# Fitting a nanobody to a Shewanella VCBS domain-containing protein

The target is a VCBS domain-containing protein from Shewanella, and the sequence used here may be just one domain of it.

Target sequence: LAAGFSVDNSGWIYDIANSLVQFLAVGETITLSFDVTVDDGNGGTDTDTVTVTITGTNDAPVLSIDMSGAVTEDVDVVAGMLSDSGVLSFTDVDINDSHSVGSSYNGDVLWSGGALDQATQDALAAGFSVDNSGWSYDIANSLVQFLAVGETITLSFDVTVDDGNGGTDTDTVTVTITGTNDAPVLSID

The site consists mostly of strands rich in serine, glycine and aspartate, bordered by small nonpolar residues in a loop and a helical stretch. The binder is a nanobody, with three binding loops called CDR1, CDR2 and CDR3.

Starting nanobody: ELQLVESGGGLVQAGGSLTVSCAASGRTSGIHAMAWSRQAPGKERELVAGILRDGFTFYADTVKGRFTISRDNAKNTLYLQMNSLKPEDTAMYYCAAIAWRFRGRRGGEAYWGQGTQVTVSG

Predicted complex (target, then binder):
């Protein structure tokens, strides 16, 4: 790294191959100090310190995802199931990276009508899955028959794309489950 | 095109056991849920058991403890093991898959098999 520093009468240059500093994570720095001595040709010298800071970068992928899901009790039931889905995509300037997509439940299930037992919470959370092209949410319609008209259950999931090289991006998908609400009811209709 | 073919139905005595299976072929990579449903004569089709992509399973109350759904991903085959069968389990048993497609409606499309008859006598 020190070999990248050079000085002439016009100033200084620091120049190194990018590969020499690829080990730096985003925001990590290497700070180098060089004492520069200039001789004026008349027997005088002057010494100053030049500080060079190298900052690491990583071109993280950029995730785009449908951030909300919604199912409604007894509406659009398919094979006894309530289902929603969304697309996801990502871009990465490092096109040679191998990408994986995963999800994590945020532990935040909330029913507007009260408390849920743990088995119901676990079943509701198990409905979310993801791959590199999209996410799905699938639950048995029977699981949510207890919802009154206008009640909701919400829960959320973090979806992370990982480029395999320390770059990630994460977005949150929020799923809303609604008890049967067949009027645009809010009396605004 | 995703296709589902059920097999293994037949006649069995009350108290007996039977396994039905469902072979999936074609574009199976988009499946995110699978289920068994059944329809008895004069009744509406009802969900019996389901299995999600991550392996989570669920059952109708009328079959809990007696039926087990499972999946062999290597063979793209869904199973329903039915034990302690009762005459009221007599029905046509249908395999369903819910698969997403990048086009069309959200939620996914249902694909159904032709069904396999299970008859429980006695």
């Amino acid at each position: 790294l020190a070999a990248g520093f050079s000085v002439d009468n016009s100033g200084w240059i620091y120049d190194i191959a990018n590969s020499l500093v690829q080990f730096l994570a985003v925001g990590e720095t290497i700070t180098l100090s060089f004492d520069v001595t200039v001789d004026d040709g008349n027997g005088g010298t002057d010494t100053d310190t030049v500080t060079v800071t190298i900052t690491g970068t990583n071109d993280a992928p950029v995730l785009s995802i449908d951030m909300s899901g919604a199912v409604t009790e007894d509406v659009d039931v398919v094979a006894g199931m309530l289902s929603d889905s969304g697309v996801l995509s990502f871009t990465d300037v490092d096109i040679n990276d191998s990408h994986s997509v995963g999800s994590s439940y945020n532990g935040d299930v909330l029913w507007s009508g009260g408390a849920l037992d743990q088995a119901t919470q676990d079943a509701l959370a198990a409905g979310f899955s993801v791959d590199n092209s999209g996410w799905s949410y699938d639950i048995a319609n029977s699981l949510v028959q207890f919802l009154a008209v206008g009640e909701t259950i919400t829960l959320s999931f973090d979806v992370t794309v990982d480029d395999g090289n320390g770059g990630t991006d994460t977005d949150t998908v929020t799923v809303t489950i609604t008890g049967t609400n067949d009027a645009p009811v809010l009396s605004i209709d | 095109e995703l296709q589902l073919v059920e097999s293994g139905g037949g006649l069995v005595q009350a108290g007996g056991s039977l396994t039905v299976s469902c072979a999936a072929s074609g574009r199976t990579s988009g499946i995110h849920a699978m289920a068994w449903s059944r329809q008895a004569p004069g009744k509406e089709r009802e969900l019996v058991a389901g299995i999600l992509r991550d392996g989570f399973t669920f059952y109708a109350d009328t079959v809990k403890g007696r039926f087990t759904i499972s999946r062999d991903n290597a063979k793209n085959t869904l199973y329903l093991q039915m034990n302690s069968l009762k005459p009221e389990d007599t029905a046509m048993y249908y395999c369903a898959a819910i698969a997403w497609r990048f086009r069309g409606r959200r939620g996914g499309e249902a694909y159904w098999g032709q069904g396999t008859q299970v008859t429980v006598s006695g």

Numbering runs sequentially along each chain and follows no antibody scheme. At the start, CDR1 lies against the target's Ser136 and Asp138, CDR2 reaches the target region from Ala123 to Asp131, and CDR3 covers the target stretch from Val78 to Ser85. All structures and binding effects here come from computation rather than measurement.

## 1. F102Q

With F102Q in place, the binder is predicted to outperform the starting design. Neither phenylalanine nor glutamine at this CDR3 position keeps a lasting contact with the target, so the contacts do not explain the gain. Gln102 is carried forward.

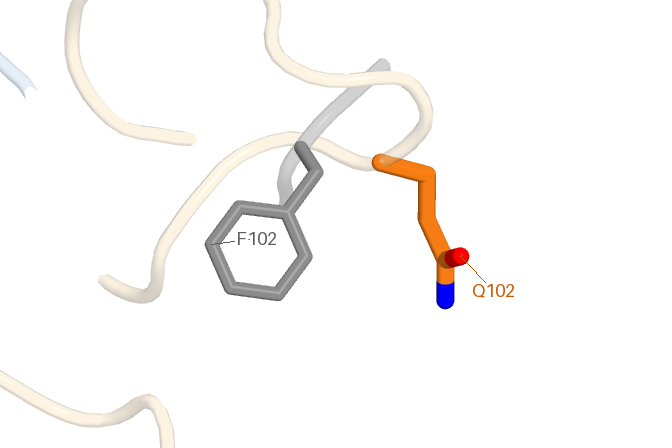
F102Q is shown with the old binder laid onto the new pose, the old side chain gray and the new one orange; target residues, blue in close-ups, are too distant to appear. Only one of the repeated predictions is pictured each time, with dashes for its possible hydrogen bonds; only those that persist from model to model count as bonds in the text.

## 2. L52F and D54G

Engineered into the best design so far, the L52F and D54G mutations greatly loosen predicted binding. In CDR2, Leu52 rests against the target's Gly127, while Asp54 grazes the target's Ala126. The variant cannot be placed reliably on the target. A bulkier ring may crowd the interface, or glycine may make the loop too flexible, but this round cannot separate the two. Both are dropped.

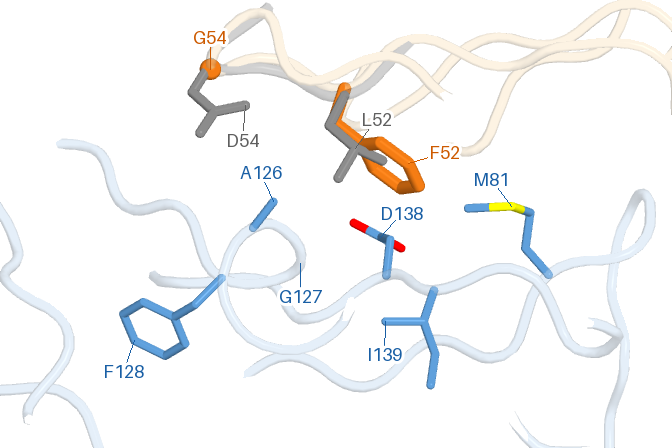
L52F and D54G are laid onto the earlier pose, near target residues Met81, Ala126, Gly127 and Asp138.

## 3. L52A

If L52A is made, binding is likely to be far poorer. The contact between Leu52 and the target's Gly127 gives way to a complex with no dependable arrangement. Glycine leaves its backbone open to close packing, and alanine is probably too short to reach it. Leu52 stays.

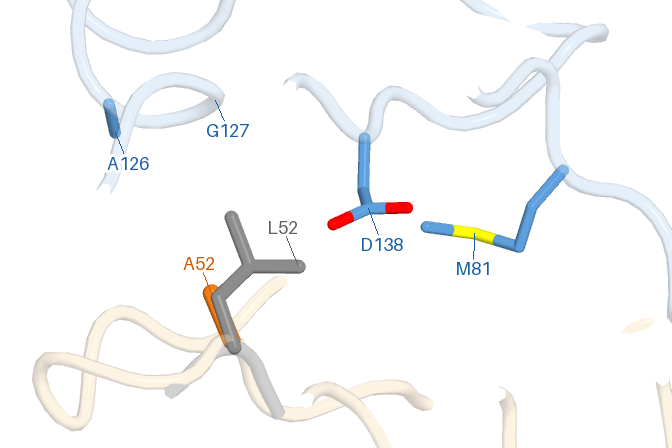
L52A is laid onto the earlier pose, beside target residues Met81, Ala126, Gly127 and Asp138.

## 4. G108S

With G108S in place, the binder is predicted to outperform the best design so far. Gly108 in CDR3 only brushes the target's Val78 and Ser83, whereas Ser108 hydrogen-bonds to the target's Ser85. A small hydroxyl side chain seems well suited to this polar strand.

Other contacts adjust too. The binder's Ala33 and Ile98 gain packing against the target's Met81 and Ser83, respectively, and its Trp100 bonds to the backbone of target Trp135, although its Gly107 loses a backbone bond to target Ser85. Ser108 is kept.

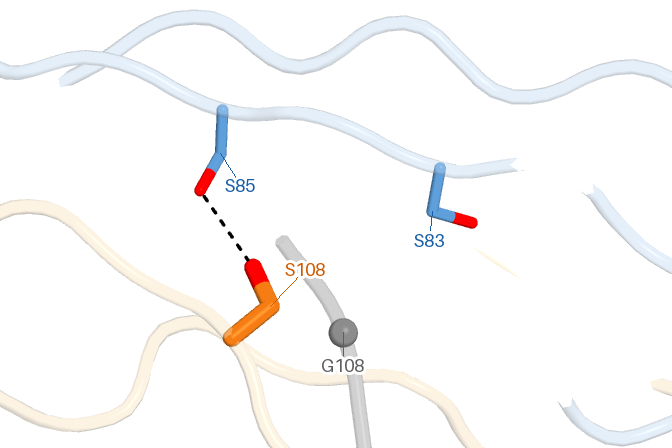
G108S is shown with target residues Ser83 and Ser85.

## 5. R53Y

The R53Y mutation sharply loosens modelled binding. Arg53 in CDR2 lies against the target's Ser129 and forms a salt bridge with the target's Asp131. Tyrosine touches both residues but has no positive charge, so the lost charge pairing is the likely cause. Arg53 stays.

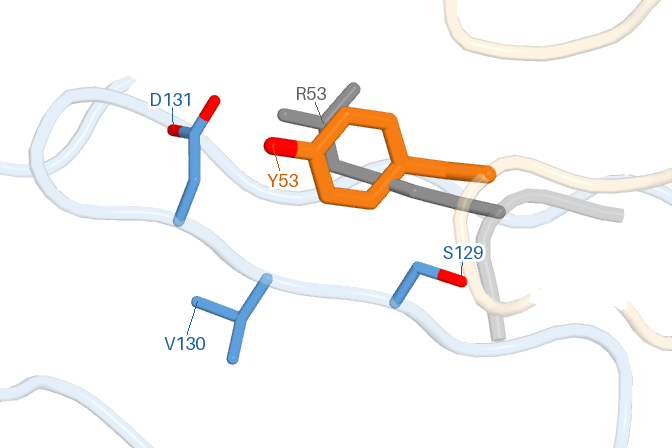
R53Y is shown with target residues Ser129, Val130 and Asp131.

## 6. S29E

If S29E is made, binding is likely to be comparable. Neither serine nor glutamate at this CDR1 position engages the target steadily, so the added charge appears to have no partner there. The mutation is not kept.

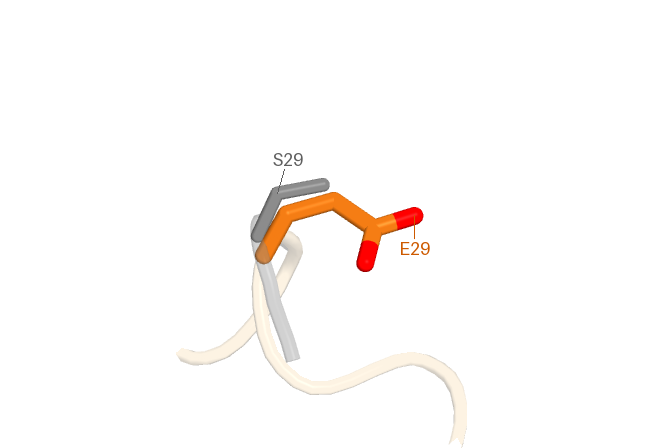
S29E is shown with no target residue near enough to draw.

## 7. G107Y

With G107Y in place, the binder is expected to fall far short of the best design so far. Gly107 in CDR3 lightly touches the target's Ser85, and with tyrosine the binding geometry becomes uncertain. There may be no room for a ring, or the loop may need backbone angles that glycine adopts most easily. Gly107 stays.

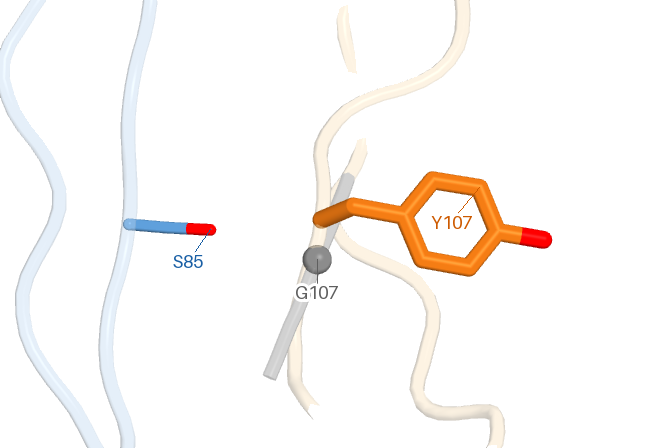
G107Y is shown with target residue Ser85.

## 8. F56I

Introduced into the best design so far, F56I loosens predicted binding. Phe56 in CDR2 spans the target's helical Ala123 and Ala126, while isoleucine reaches only the latter. A broad ring probably covers these small side chains better than a shorter, branched group does. The binder's Arg53 also loses its packing against target Ser129. The mutation is dropped.

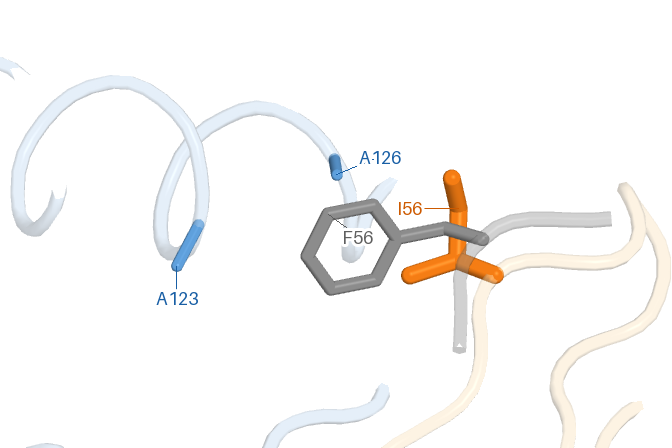
F56I is shown with target residues Ala123 and Ala126.

## 9. S29Y

If S29Y is made, binding is expected to stay about the same. Tyr29, like the serine it replaces, makes no persistent target contact. Elsewhere, the binder's Arg53 gains hydrogen bonds to target Ser129 and Ser136 while its Trp100 loses contact with target Trp135, changes that may offset each other. Ser29 stays.

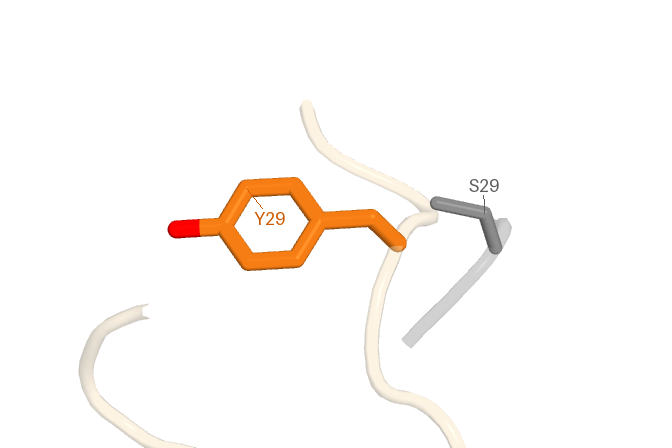
S29Y is shown with no target residue within drawing range.

## 10. D54N and F56Y

With D54N and F56Y in place, the binder is predicted to outperform the best design so far. Where Asp54 only grazes the target's Ala126, Asn54 hydrogen-bonds to the target backbone at Ala126 and Phe128 and rests against target Ser129. Tyr56 keeps the ring's contact with target Ala126, though here it misses target Ala123.

Unlike aspartate, asparagine can donate hydrogen bonds from its side chain, and it brings no negative charge to an acidic surface. That is a plausible explanation, but neither mutation is tested alone. Both are carried forward.

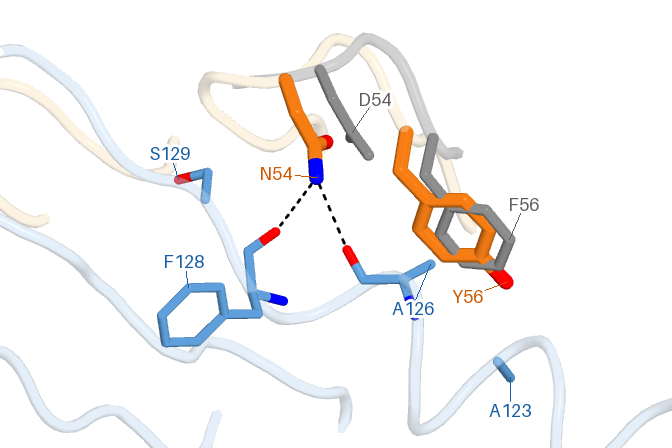
D54N and F56Y are shown with target residues Ala123, Ala126, Phe128 and Ser129.

## 11. A33H

The A33H mutation greatly weakens computed binding. Ala33 in CDR1 fits against the target's Met81 and Asp138, and the histidine variant finds no convincing placement. A space that suits a methyl group is probably too tight for a ring. Ala33 stays.

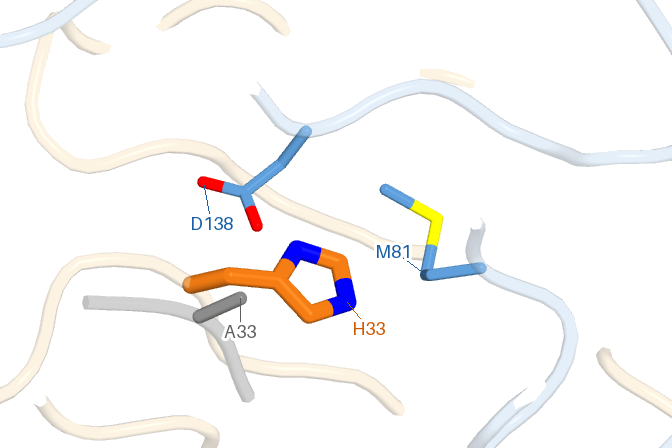
A33H is shown with target residues Met81 and Asp138.

## 12. W100S

If W100S is made, binding is likely to be better. Trp100 in CDR3 lies across the target's Ser85, Gly134, Trp135 and Ser136, whereas serine only skims the first of these. The binder's Arg103 also loses a salt bridge to target Asp131 and a hydrogen bond to target Ser133.

In exchange, the binder's Arg53 gains packing and hydrogen bonds at target Ser129. Removing the bulky ring may let CDR2 settle more closely, though the contacts explain the gain only in part. Ser100 is kept.

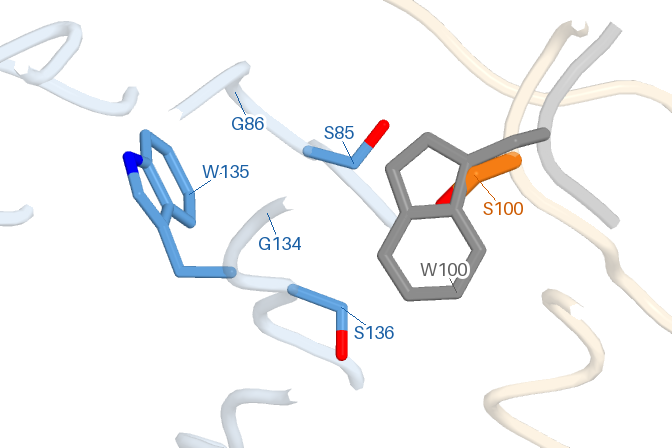
W100S is shown with target residues Ser85, Gly86, Gly134, Trp135 and Ser136.

## 13. H32K and L52S

With H32K and L52S in place, the binder is predicted to underperform the best design so far by a wide margin. His32 in CDR1 touches the target's Ser136 and hydrogen-bonds to the target's Asp138, while Leu52 sits against target Gly127 and Asp138. The variant has no well-defined binding mode. Shortening Leu52 could be enough, as round 3 suggests, so the effect of lysine remains unknown. Neither mutation is kept.

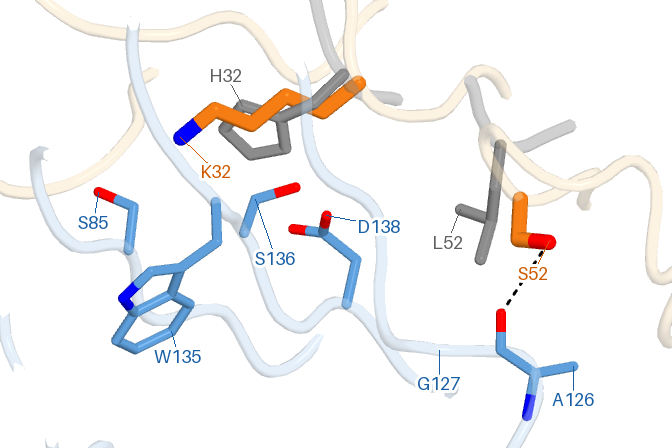
H32K and L52S are shown with target residues including Gly127, Ser136 and Asp138.

## 14. H32A and A110I

Engineered in together, H32A and A110I severely loosen predicted binding. No trustworthy arrangement of the complex emerges. Alanine cannot supply the side-chain hydrogen bond that His32 makes to target Asp138, and isoleucine may crowd the spot where Ala110 of CDR3 meets target Val78. Either or both could be responsible, and both are dropped.

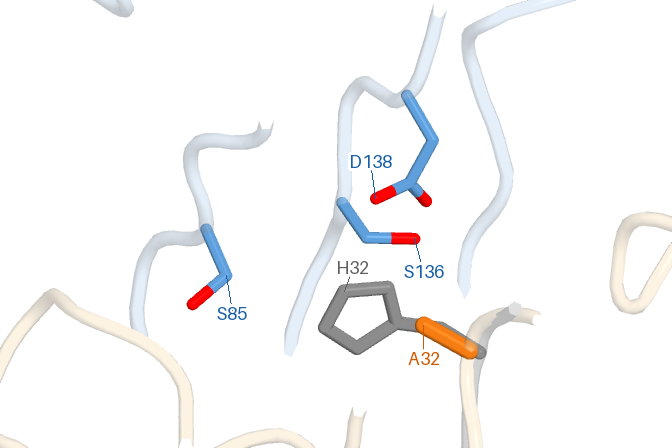
H32A is laid onto the earlier pose, near target residues Ser85, Ser136 and Asp138.

## 15. S29F

If S29F is made, binding is likely to be far poorer. Position 29 makes no steady contact before or after, yet the binder shifts. Its His32 leaves target Ser136 and Asp138, and its Leu52 leaves target Gly127, while its Arg101 gains a backbone hydrogen bond to target Ser85.

The lost contacts may account for the drop, but the shift itself is unexplained. Size alone is an unlikely cause, since tyrosine is tolerated in round 9, albeit in an earlier design. Ser29 stays.

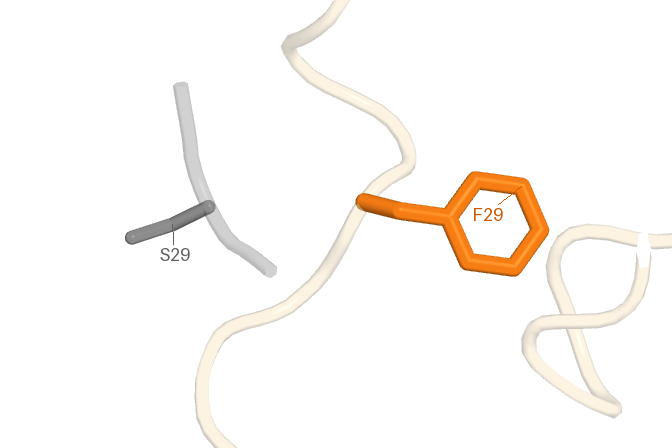
S29F is shown with the old binder laid onto the new pose and no target residue close enough to draw.

## The best design and what the target favors

The best design overall comes from round 12. It carries D54N, F56Y, W100S, F102Q and G108S, and is predicted to bind far better than the start, with a confidently modelled interface.

Final nanobody: ELQLVESGGGLVQAGGSLTVSCAASGRTSGIHAMAWSRQAPGKERELVAGILRNGYTFYADTVKGRFTISRDNAKNTLYLQMNSLKPEDTAMYYCAAIASRQRGRRGSEAYWGQGTQVTVSG

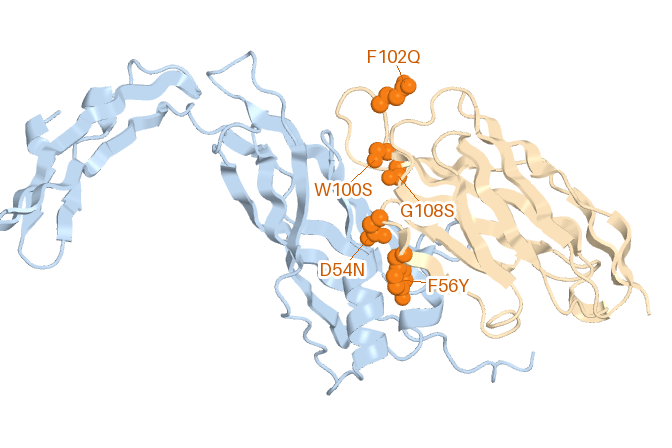
The whole final complex shows the target in pale blue and the binder in pale orange, with side chains that differ from the start as orange spheres.

The predictions favor a binder that answers the target's aspartates. Arg53 pairs with target Asp131, Arg106 pairs with target Asp84, and His32 hydrogen-bonds to target Asp138, although only Arg53 is tested alone. They also favor compact, neutral hydrogen-bonding groups: Ser108 at target Ser85 and, in combination with Tyr56, Asn54 along the target backbone.

For packing, the predictions favor leucine at binder position 52 and an aromatic ring at 56, which in the final model covers both target Ala123 and Ala126. The binder's Leu47, Phe58, Ile98, Ala110 and Trp112 supply nonpolar contacts from target Val78 to Met81, though their individual contributions are untested. Small residues are preferred at binder positions 33, 100 and 107, and glutamine is preferred to phenylalanine at 102.

The changes to avoid, on these predictions, are rings at binder positions 33 and 107, a shortened side chain at 52, loss of the positive charge at 53, and phenylalanine at 29.